Scientist: The target is the double-headed protease inhibitor from the submandibular gland of Carnivora, possibly just one domain of it.

Its sequence is: APPPVGDQAGGRKVDCFKYNTKGSAFACTRHERPVCGTDHRTYSNECMFCMLTQNKGFGVRILQDNECDIECTQYSDMCTMEYLPLCGSDGKNYSNKCLFCNAVMGSRGALFLAKHGQCQSP

The starting minibinder is: GLSEEEKAAYQSEINKDLVMQVLVKNLPEEDEVPSEKEIKKIVKKIAKELKKRGKNVKSKQVREVKEQYGEFFKEYQLKILDELEEELKKEE

Folding the sequences together gives this model.
């Protein structure tokens, strides 16, 4: 079937009130049901996602209901010349993970992965 | 590029998130309060995991976690955090 007309917003919003993370006793379980945030960080479960993201100055959504394919956990001053391109949600090609993650970290939540490889269609 | 201050702030937030996730992963599942011996084992396991997975996780991030999330922790969990802070200070 053809792809839908128009792109959906990246990721899904989570109703974190069901976890009651603000001003309540620590309620998250320790079970592993990892999720990937649009900040490209893996959270051990949705409850932990909610607890850790609610006080960031920008909205973080769940990008996928598994660990991140691309994990961004540090800013690198010197990226290698490796070519393994990624397509950002901004429609730009990033030559490798290092450059993509640096851009993600500088974007304050505006940039996340659209797909592996170059942005060209198919 | 990000300024040095921006990079440090970002890394600090990542480190605090990691402290929280590693802590929760290693808490006892039972209702019983762990013994002092068990707490020491838990603290060593958390410190080892933070060293493996983190980038320069410092006692400062543990202190900040206590400040930000302390109301949500049981007494023994705060003791784990206190001992974790001391454990990380030994390497600083």
């Amino acid at each position: 079937a053809p792809p839908p007309v128009g792109d959906q917003a990246g990721g899904r919003k989570v109703d974190c009130f069901k976890y009651n993370t603000k001003g309540s006793a620590f309620a998250c379980t320790r079970h592993e049901r990892p999720v990937c945030g649009t900040d490209h960080r893996t959270y051990s479960n949705e409850c932990m996602f909610c607890m850790l993201t609610q006080n960031k100055g920008f909205g973080v959504r769940i990008l996928q209901d598994n660990e991140c394919d691309i994990e961004c956990t540090q800013y690198s001053d010197m990226c290698t010349m490796e070519y393994l391109p990624l397509c950002g949600s901004d429609g730009k090609n990033y030559s490798n993970k290092c450059l993509f993650c640096n851009a993600v970290m500088g974007s304050r939540g505006a940039l996340f992965l659209a797909k592996h490889g170059q942005c060209q269609s198919p | 590029g990000l300024s040095e201050e921006e990079k440090a702030a970002y890394q600090s937030e990542i480190n605090k998130d990691l402290v929280m996730q590693v802590l929760v992963k290693n808490l006892p599942e039972e209702d019983e309060v762990p013994s002092e011996k068990e707490i020491k084992k838990i603290v060593k396991k958390i410190a080892k995991e933070l060293k493996k997975r983190g980038k320069n996780v410092k006692s400062k991030q543990v202190r900040e976690v206590k400040e930000q999330y302390g109301e949500f922790f049981k007494e023994y969990q705060l003791k784990i955090l206190d001992e974790l802070e001391e454990e990380l200070k030994k390497e600083e």

All structures and binding outcomes here come from computation rather than measurement.

What happens with Q68K and F72I together, both in the binder's third helix?

Colleague: That variant scores above the starting design and becomes the parent sequence. Position 68 only grazes the target's N55, as glutamine or lysine. F72 rests against the target's S24 and F26, while I72 lies along G23, S24 and A25. A smaller, branched side chain may fit this loop more easily, but the edits come together, so neither can take the credit.

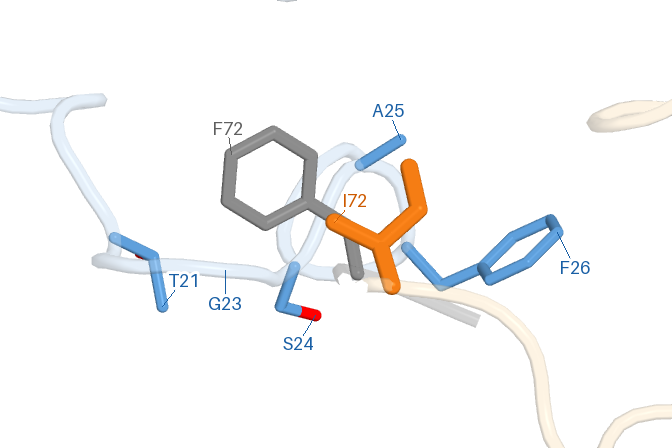
F72I beside the target's G23, S24, A25 and F26, with the old side chain gray, the new one orange and target residues blue. In every panel, a dashed line is a polar contact in that particular model; the text follows the consensus of the predictions, so the two can differ.

Scientist: What about K7W, in the first helix?

Colleague: It ranks about level with the parent sequence, so K7 stays. The lysine leans on the target's Y75 and forms a salt bridge with D77. Tryptophan gives up that bridge, hydrogen-bonds to Y75 and spreads over Y75, N102, M105 and G106. New hydrogen bonds appear farther along the helix, while the binder's L2 loses Y75. The gains and losses seem to cancel.

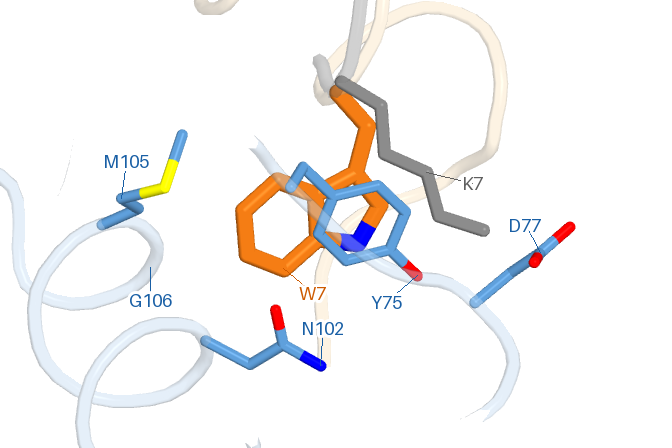
K7W with the target's Y75, D77, N102, M105 and G106.

Scientist: And Y10R, one turn along?

Colleague: This one is predicted to bind worse and is dropped. Y10 packs against the target's M105. Arginine hydrogen-bonds to that residue's backbone, but also brings its positive charge up against the target's R108, and the binder's K7 loses its salt bridge to D77. Repulsion and the loss of aromatic packing probably outweigh the new hydrogen bonding.

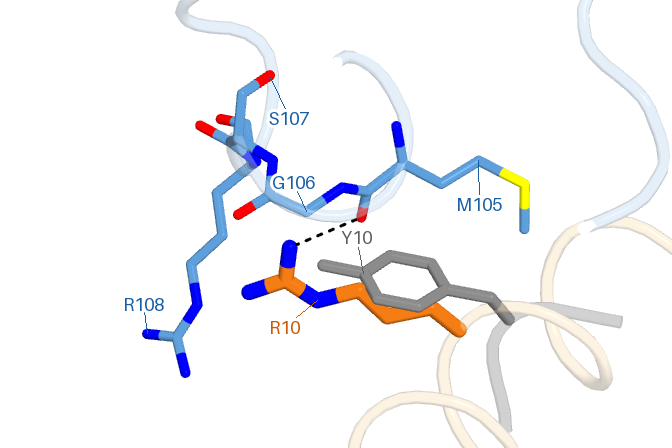
Y10R near the target's M105 and R108.

Scientist: How does D17G in the first helix fare, combined with E29S in the following loop?

Colleague: The pair scores far below the parent sequence, and neither edit is kept. D17 forms salt bridges with the target's R41 and K56 and touches L52, whereas glycine hardly reaches the target. E29 pairs with the target's R30, and serine sits against F26 instead. Removing both acids leaves those positive residues without their partners, and glycine may also loosen the helix. How the cost divides between the edits is unknown.

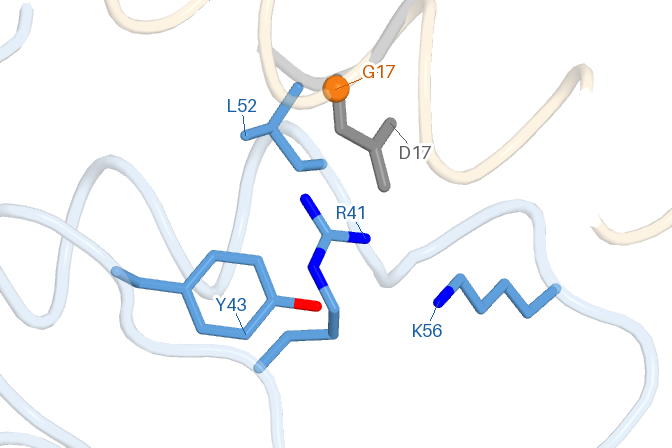
D17G with the target's R41, Y43, L52 and K56.

Scientist: What does N26R do, at the end of the first helix?

Colleague: The rank is essentially unchanged, so N26 remains. Asparagine and arginine both just skim the target's R30. Nearby, the backbone of the binder's K25 picks up a hydrogen bond to R30, while I72 slips off the target's S24. The side chain at 26 appears to contribute little.

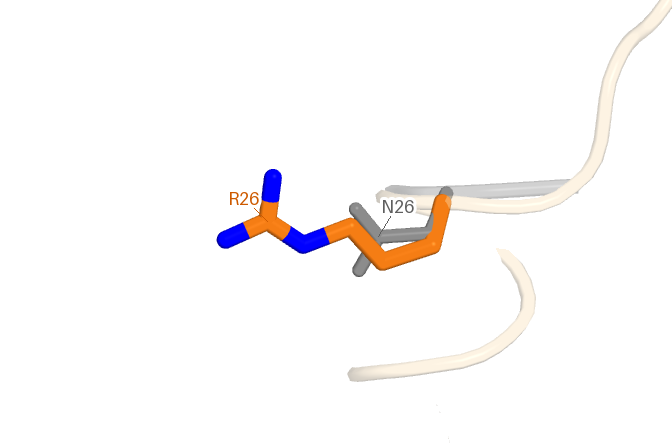
N26R, with no target residue close enough to be drawn.

Scientist: What about I14V, in the middle of that helix?

Colleague: It ranks higher, and V14 joins the parent sequence. Both side chains pack against the target's R41 and T73, so the contacts don't explain the gain. Valine is also nonpolar and branched but has one carbon fewer, which might let the helix settle more comfortably.

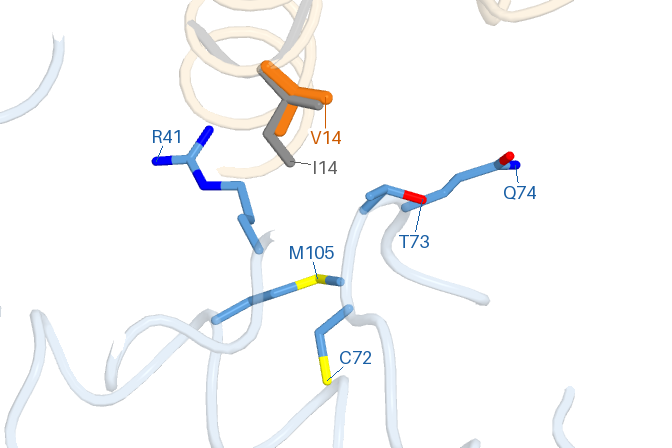
I14V beside the target's R41, T73 and M105.

Scientist: And its neighbour, with E13W?

Colleague: Predicted binding is much worse, so E13 is retained. The glutamate only brushes the target's R41, while tryptophan lies against K56 and F58. Along with that new packing, the binder's D17 loses its salt bridge to R41 and its K55 leaves the target's Q74. The bulky ring may disturb the charge pairing next door, and removing an acid near this positive patch could add to the cost.

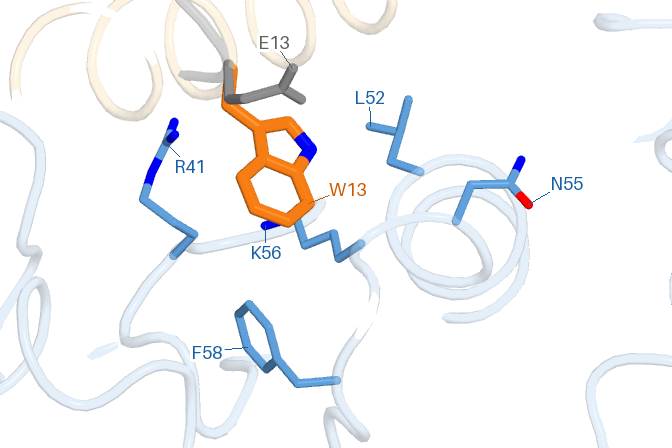
E13W with the target's R41, K56 and F58.

Scientist: What comes of F73Y, in the loop after the third helix, together with Q77T in the fourth?

Colleague: The variant scores about the same, and the parent sequence stands. Position 73 makes no lasting contact with the target as either aromatic residue. Q77 touches the target's F26 and threonine doesn't, which suggests that this contact is dispensable.

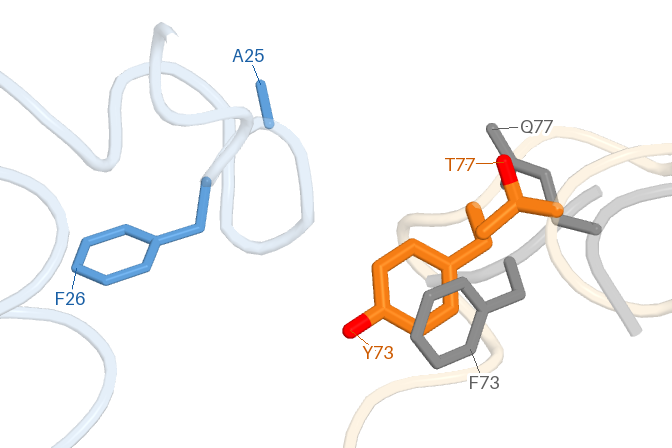
Q77T and F73Y, shown with the target's A25 and F26.

Scientist: Back in the first helix, how about Q21M?

Colleague: It is predicted to bind better and is carried forward. Q21 hydrogen-bonds to the backbone of the target's S44 and packs on M48 and L52. Methionine loses that bond but nestles against Y43, S44, M48 and L52. This patch is largely hydrophobic, so a flexible nonpolar side chain plausibly suits it better than an amide.

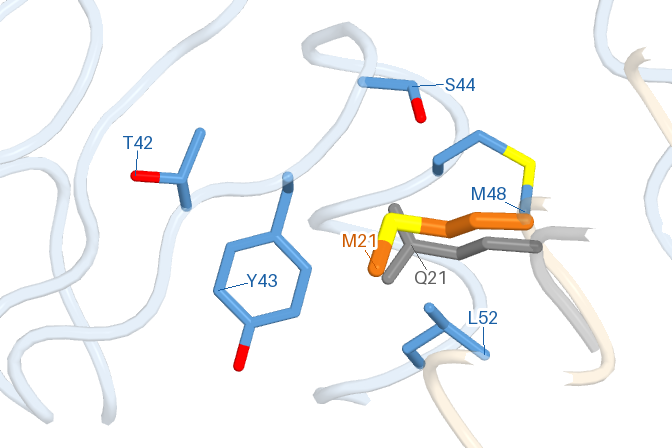
Q21M among the target's Y43, S44, M48 and L52.

Scientist: And M21K at the same position?

Colleague: That ranks far lower, so methionine stays. In place of M21's packing, lysine makes only glancing contact with the target's T42, S44, M48 and L52. The binder's V14 also loses R41, and its L2 loses M105. Lysine is long and flexible too, so its charge is the likely problem. Shielding a charge from water is costly, which fits methionine ranking highest here, neutral glutamine next and lysine last.

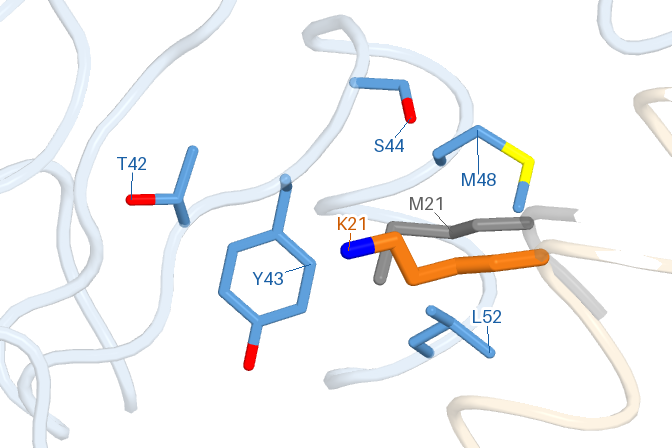
M21K with the target's T42, Y43, S44, M48 and L52.

Scientist: What happens with V14T?

Colleague: It falls far below the parent sequence and is set aside. Threonine keeps the contact with the target's T73 and adds a hydrogen bond to its backbone, but no longer packs on R41. It has nearly valine's shape, with a hydroxyl replacing a methyl. Since isoleucine and valine both do better, this site seems to need a nonpolar surface against the target's R41 and T73.

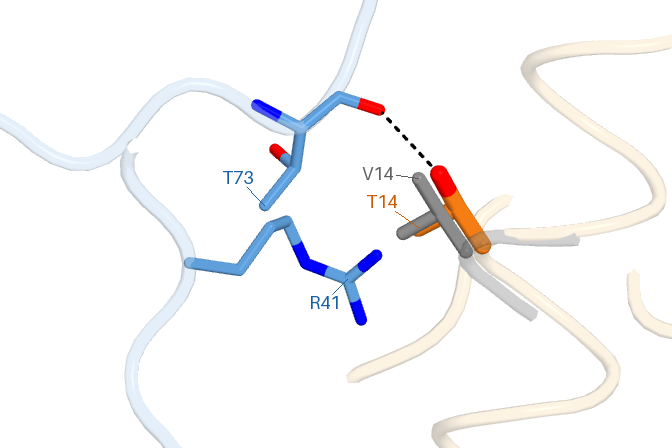
V14T beside the target's R41 and T73.

Scientist: And Q11S, one turn earlier?

Colleague: Predicted binding hardly changes, and Q11 is kept. Glutamine only grazes the target's T73 and Q74, and serine has no stable contact. The binder's L2 also loses the target's G106, and Y69 loses M51, without an evident penalty. Position 11 looks peripheral.

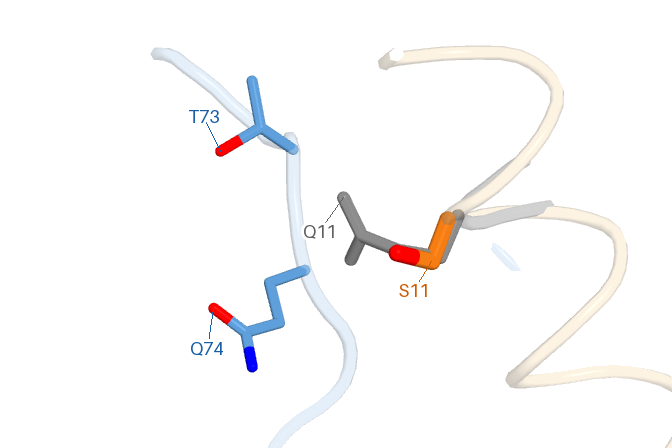
Q11S near the target's T73 and Q74.

Scientist: What about K7E and D17S together?

Colleague: They score far below the parent sequence, and both are discarded. The variant can't be placed on the target with confidence, so there are no new contacts to interpret. In the parent sequence, K7 pairs with the target's D77, and D17 with R41 and K56. Glutamate would put an acid near D77, while serine would leave the positive pair unmatched. The level result for K7W suggests that position 7's bridge is replaceable, but either edit could be responsible here.

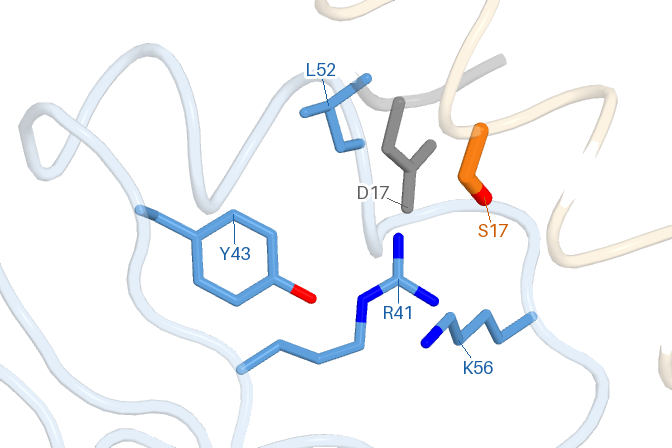
D17S with the target's R41, Y43, L52 and K56.

Scientist: How do the loop edits L2I and K55L fare as a pair?

Colleague: They rank about even with the parent sequence, which carries on unchanged. L2 touches the target's Y75, M105 and G106, and isoleucine keeps only Y75. At 55, lysine rests on the target's Q74, and leucine reaches T73 as well. A small loss may offset a small gain, or neither may matter much.

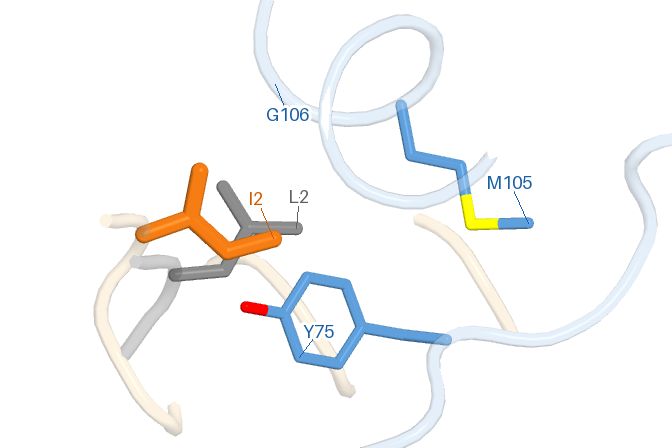
L2I near the target's Y75, M105 and G106.

Scientist: What does Y69E do, in the third helix?

Colleague: It ranks lower, so Y69 remains. The tyrosine ring packs against the target's M51, while glutamate finds no steady partner. A short, charged side chain is probably a poor cover for that hydrophobic spot.

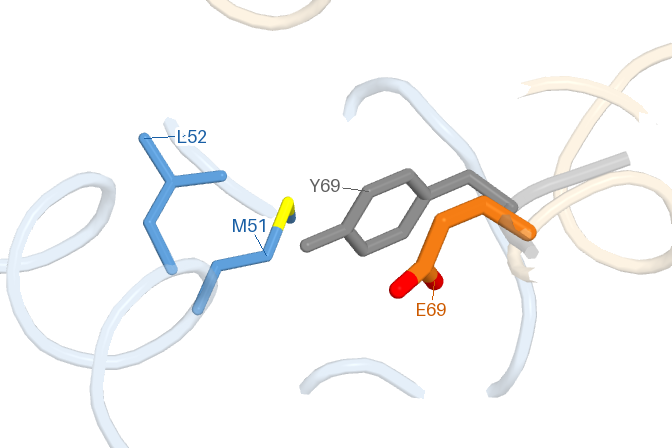
Y69E beside the target's M51 and L52.

Scientist: And I72V, one turn farther on?

Colleague: It scores on a par with the parent sequence, and I72 stays. By now isoleucine packs only on the target's A25. Valine just brushes A25 and F26, while the binder's Y69 gains contact with L52. Either branched side chain seems to be tolerated at this edge.

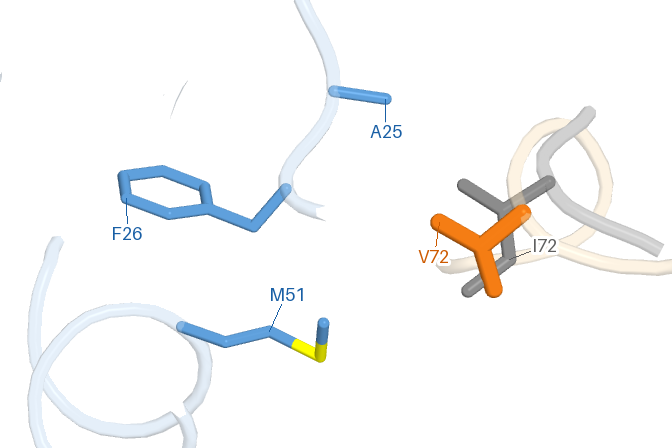
I72V with the target's A25, F26 and M51.

Scientist: Which design comes out best overall?

Colleague: The one carrying I14V, Q21M, Q68K and F72I. It ranks far above the starting design, and its interface is predicted with confidence.

Its sequence is: GLSEEEKAAYQSEVNKDLVMMVLVKNLPEEDEVPSEKEIKKIVKKIAKELKKRGKNVKSKQVREVKEKYGEIFKEYQLKILDELEEELKKEE

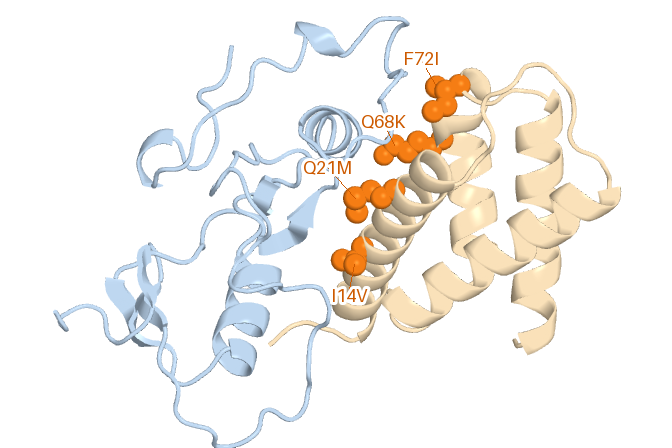
The whole final complex, with the target pale blue, the binder pale orange and the side chains that differ from the start as orange spheres.

Scientist: So what does this target want from a binder?

Colleague: The predictions favor a first helix that combines nonpolar packing with well-placed charge. Position 21 does best as methionine against the target's Y43, M48 and L52, flanked by the binder's M20 and V24. Position 14 prefers a compact nonpolar side chain, valine over isoleucine, against the target's R41 and T73. Tyrosines at 10 and 69 suit the target's M105 and M51, and isoleucine or valine serves at 72.

The favored designs also keep D17 facing the target's R41 and K56, and E29 facing R30, though those acids are only ever replaced alongside another edit. Position 7 accepts lysine or tryptophan, and positions 11 and 26 tolerate the edits tried.

The predictions argue against lysine at 21, threonine at 14, glutamate at 69, arginine at 10 near the target's R108, and tryptophan at 13. Extra hydrogen bonds or packing don't appear to help when they displace nonpolar contacts or charge pairs that already fit.